The target was a tail fiber assembly protein from Enterobacteriaceae.

Target sequence (residues cited without a prefix): MVVNIILWDGEDNGFAKDIDGELIAIPEDIQVGIGWSYDGEKFTSPPEPNKTKEQLIQEANLEKEGRINSANEYMNSKQWPGKAAIGRLKGEELAQYNLWLDYLDALEAVDTSTAPEIDWPQQPE

Starting antibody Fv (heavy chain H: and light chain L:, each numbered sequentially): VH: QVQLVQSGAEVKKPGASVKVSCKAFGYTFTDDSMHWVRQAPGQGLEWVGWIRPDNGRTRYAQKFQGRVTMTRDTSISTAYMELSRLRSDDTAVYYCARNEPHRANVFESWGQGTMVTVSS VL: DIQMTQSPSSVSASVGDRVTIACQASQYLWGYLNWYQQRPGKAPQLLIYKISNLESGVPSRFSGSGSGTDFTLTINSLQPEDFATYYCQQGSNLPLTFGGGTKLEIK

All structures and effects on binding described here were computed, and none was measured.

The first variant carried H:N105W, in CDR-H3, and was predicted to improve binding. The asparagine had made no consistent contact with the target, whereas the tryptophan lay against the loop residues E117 and I118. Its broad ring probably reached surface that the small amide could not. Nearby, H:R59 gained packing against D119 and H:R52 lost its packing against E117. This variant became the current lead.

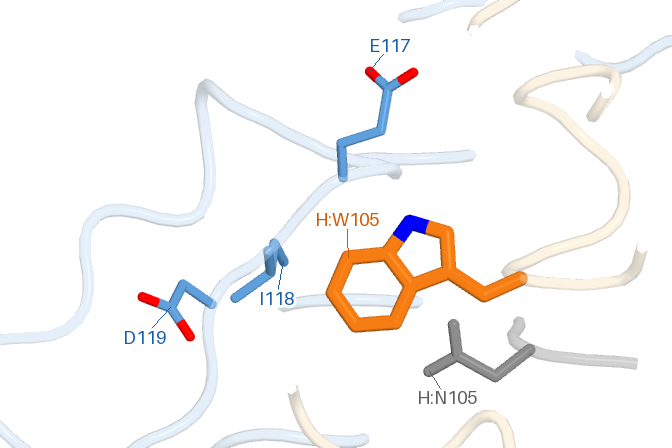
H:N105W beside E117, I118 and D119, with the old side chain in gray, the new one in orange and target residues in blue. Only one of the repeated predictions is pictured each time, with dashes for its possible hydrogen bonds; the description keeps to bonds found in a majority of the models.

H:R52Y, in CDR-H2, gave a large predicted loss. The arginine had formed a salt bridge with E117, and with tyrosine there the antibody could not be placed reliably on the target. A neutral ring cannot replace that charge pairing, which may explain the result.

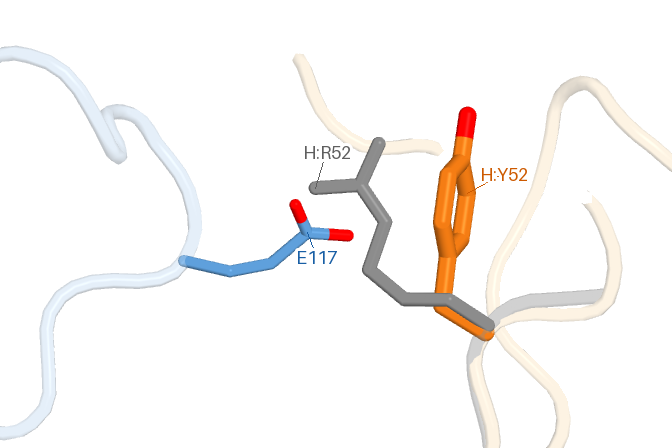
H:R52Y near E117, with the variant superimposed on the earlier design's pose.

With H:P101Y, in CDR-H3, the modelled interface improved greatly. The proline had rested on P116; the tyrosine reached L56 in a target helix, while H:A104 took over the contact with P116. Packing of H:R59 on D119 and of L:Q27 on Q123 was lost. The larger side chain, a backbone freed from proline's constraint, or both may have helped. The mutation joined H:N105W in the current lead.

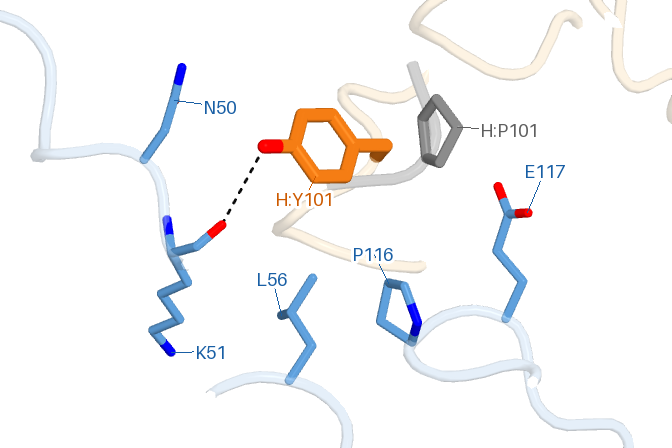
H:P101Y among target residues N50, K51, L56, P116 and E117.

L:N93E, in CDR-L3, was predicted to impair binding severely. The asparagine had hydrogen-bonded to the backbone of W120 and P121, while the glutamate only leaned against Q122. A charged carboxylate cannot donate hydrogen bonds as an amide does, so it probably suited this stretch of backbone poorly.

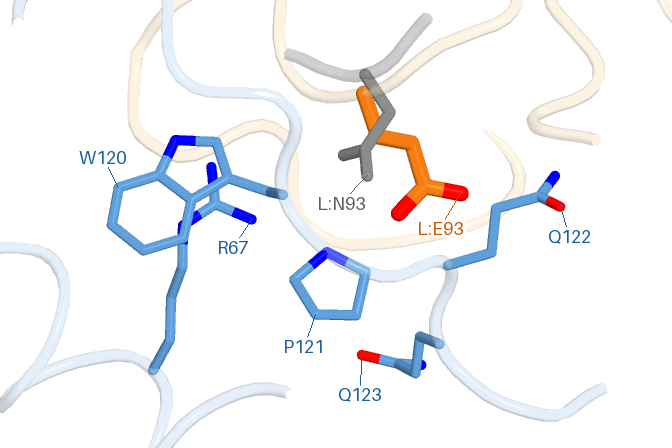
L:N93E with target residues R67, W120, P121 and Q122.

The pair L:Y32W+L:L94E was predicted to be harmful. In CDR-L1, tryptophan preserved the tyrosine's hydrogen bond to E63 but not its packing there. In CDR-L3, glutamate kept the backbone hydrogen bond to Q122 but brought a negative charge close to D119. Either lost packing or repulsion could have outweighed the contacts gained elsewhere.

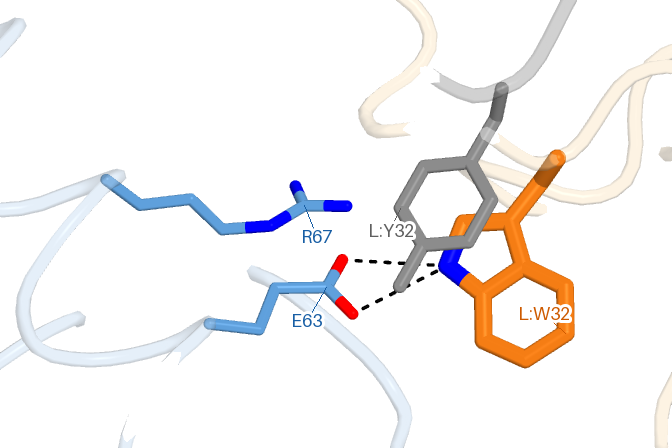
The L:Y32W mutation beside target residues E63 and R67.

The modelled interface deteriorated sharply with L:Q27S+L:L94A. The CDR-L1 glutamine had only grazed Q122 and Q123, and serine just brushed Q123. Alanine at L:94 scarcely reached D119, and the backbone hydrogen bond to Q122 disappeared. Shortening a side chain can let its backbone shift, although neither mutation could be blamed individually.

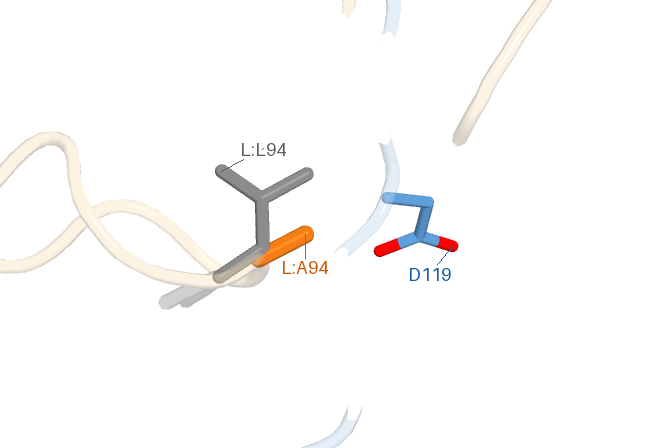
The L:L94A mutation next to target residue D119.

H:W50K+L:S56Q produced a predicted loss. Lysine in CDR-H2 formed a salt bridge with E117, which the tryptophan had hardly touched. Glutamine in CDR-L2 packed against P47, replacing the serine's faint contacts with T44 and S45. These new contacts did not explain the outcome, though H:A104 did lose its packing against P116.

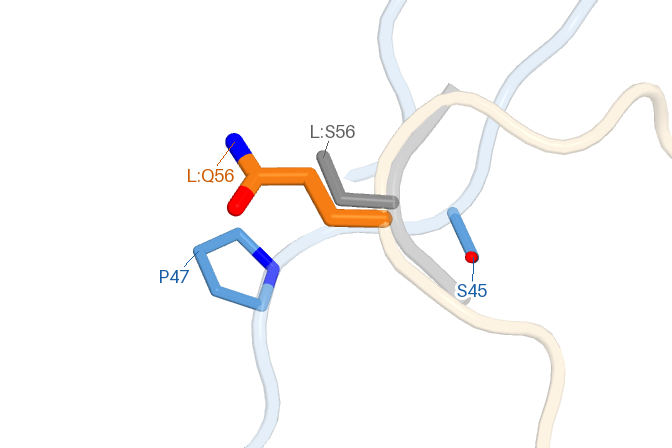
L:S56Q near S45 and P47, with the earlier binder superimposed on the new pose.

L:S92D, in CDR-L3, was predicted to be very harmful. The serine's hydrogen bond to R67 became a salt bridge, but the aspartate also sat near the acidic E63. Although hydrogen bonds appeared elsewhere, L:N93 lost its bond to the P121 backbone. With opposite target charges so close together, a neutral hydroxyl probably fitted better than an acid.

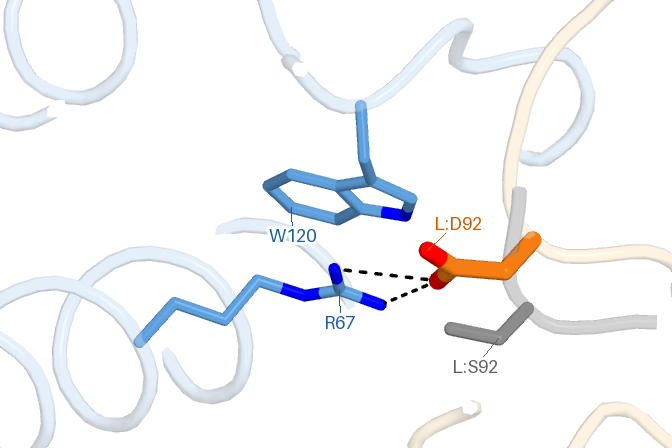
L:S92D with target residues R67 and W120.

A large predicted loss followed L:W30Y, in CDR-L1. Tryptophan had covered G66, R67 and S70 on a target helix, and tyrosine covered only R67 and S70. Glycine leaves an open patch on a helix, which the wider indole ring probably filled better. L:S92 and L:N93 gained hydrogen bonds to R67, while H:A104 lost its packing against P116.

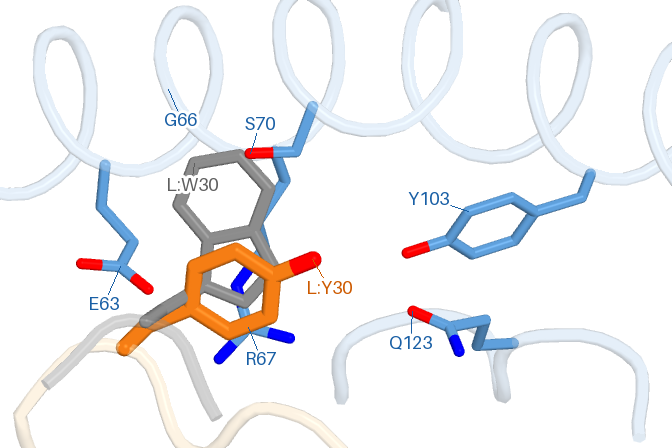
L:W30Y against target residues E63, G66, R67 and S70.

H:W105Y was predicted to impair binding strongly. In the current lead this CDR-H3 tryptophan pressed against E117, whereas tyrosine merely skimmed E117 and I118. Together with the earlier result for asparagine, this suggested that the position needed the size of an indole and that aromatic character alone was insufficient.

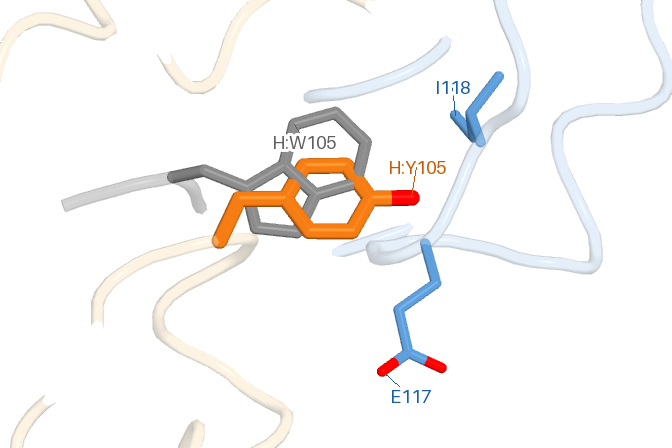
H:W105Y beside target residues E117 and I118.

With H:H102V+L:W30V, the modelled interface deteriorated greatly. The CDR-H3 histidine had made only glancing contact with N50, L56 and P116, while the CDR-L1 tryptophan had lain across G66, R67 and S70. The variant had no dependable pose, so its contacts could not show which valine mattered.

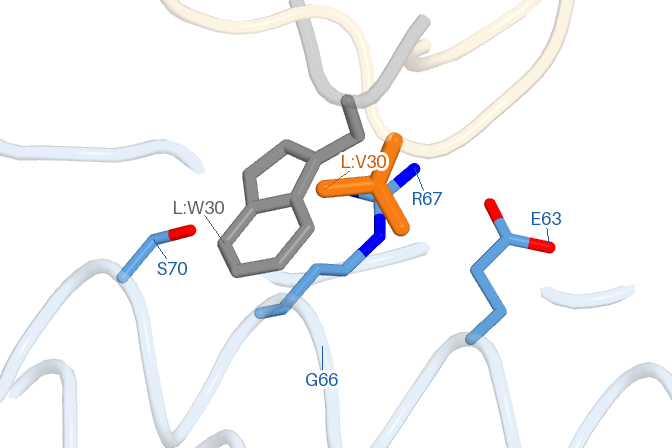
The L:W30V mutation of the pair, with E63, G66, R67 and S70.

L:W30V alone also gave a large predicted loss, and the antibody's placement was again uncertain. This mutation was therefore sufficient for a severe effect, though the effect of H:H102V remained unknown. A short, branched valine presumably could not span the helix surface that tryptophan had covered.

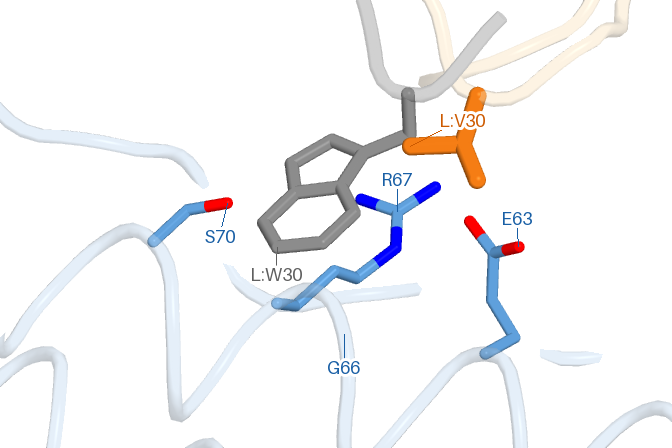
L:W30V with target residues E63, G66, R67 and S70.

L:Q27L, in CDR-L1, was predicted to impair binding. Leucine packed against Q122 and Q123, where glutamine had made light contact. L:D1 also gained a backbone hydrogen bond to Q122, and L:L94 settled against D119. The added contacts did not account for the loss, although a hydrophobic group may have been a poor match for these polar neighbors.

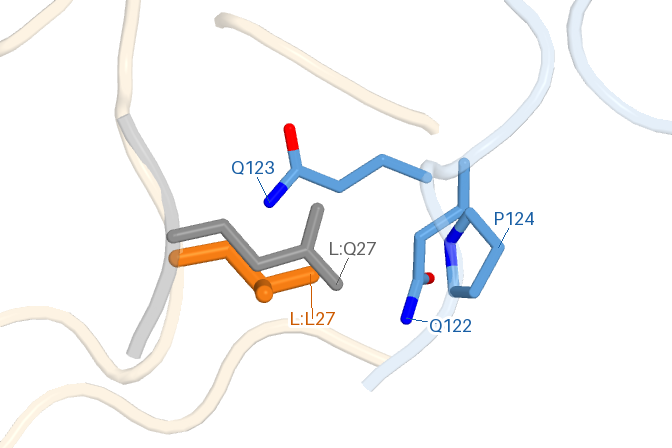
L:Q27L near target residues Q122, Q123 and P124.

L:L94I, in CDR-L3, was predicted to be harmless, leaving binding about the same. Isoleucine retained the backbone hydrogen bond to Q122 and added packing against D119, while L:S92 gained a backbone hydrogen bond to R67. A hydrophobic residue of the same size seemed to serve equally well, and the current lead kept its leucine.

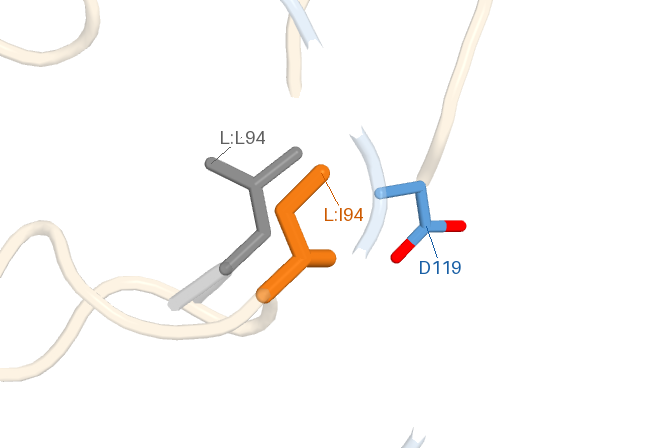
L:L94I next to target residue D119.

H:N99G+H:Y101F, both in CDR-H3, was predicted to be helpful. Glycine lightly touched E117, where asparagine had had no stable target contact. Phenylalanine lay against P116 and E117 instead of the tyrosine's partner, L56. In the light chain, L:Q27 gained packing against Q123, and L:S92 and L:N93 gained hydrogen bonds to R67. Removing the asparagine side chain may have made room for the ring to move, but neither mutation was tried alone. Both were carried forward.

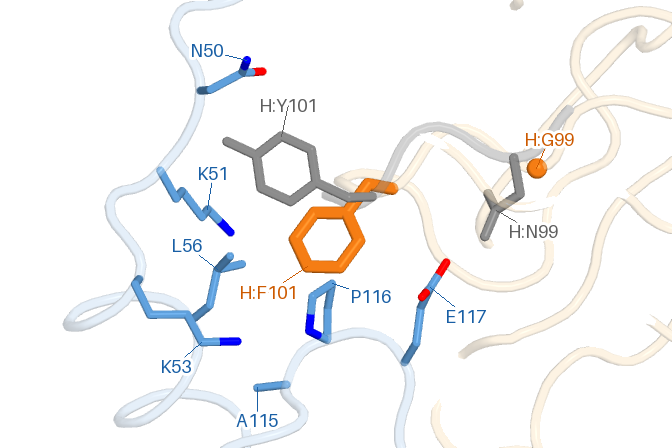
H:N99G+H:Y101F with target residues including L56, P116 and E117.

That variant was the best overall. It differed from the start by H:N99G+H:P101F+H:N105W, a large predicted gain, and its interface was modelled with confidence.

Final sequence: VH: QVQLVQSGAEVKKPGASVKVSCKAFGYTFTDDSMHWVRQAPGQGLEWVGWIRPDNGRTRYAQKFQGRVTMTRDTSISTAYMELSRLRSDDTAVYYCARGEFHRAWVFESWGQGTMVTVSS VL: DIQMTQSPSSVSASVGDRVTIACQASQYLWGYLNWYQQRPGKAPQLLIYKISNLESGVPSRFSGSGSGTDFTLTINSLQPEDFATYYCQQGSNLPLTFGGGTKLEIK

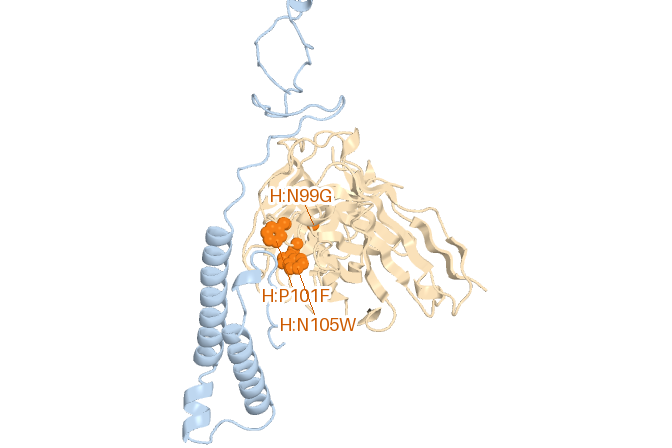
The whole final complex, with the target in pale blue, the binder in pale orange and side chains that differ from the start as orange spheres.

Along the target's P116 to D119 loop, the predictions favored aromatic packing alongside positive charge. That meant tryptophan at H:105, phenylalanine at H:101 together with glycine at H:99, and arginines at H:52 and H:59 to pair with E117 and D119. On the helix running through E63 to S70, they favored tryptophan at L:30 and a small, neutral serine at L:92, with L:Y32 retained against E63. The W120 and P121 backbone was better served by asparagine at L:93 than by glutamate, and L:94 accepted leucine or isoleucine.

The predictions argued against shrinking the tryptophans at L:30 and H:105, replacing the charge at H:52 with tyrosine, or putting leucine at L:27. They also disfavored every variant that placed an acid at L:92 to L:94, a stretch lying near the target's own E63 and D119.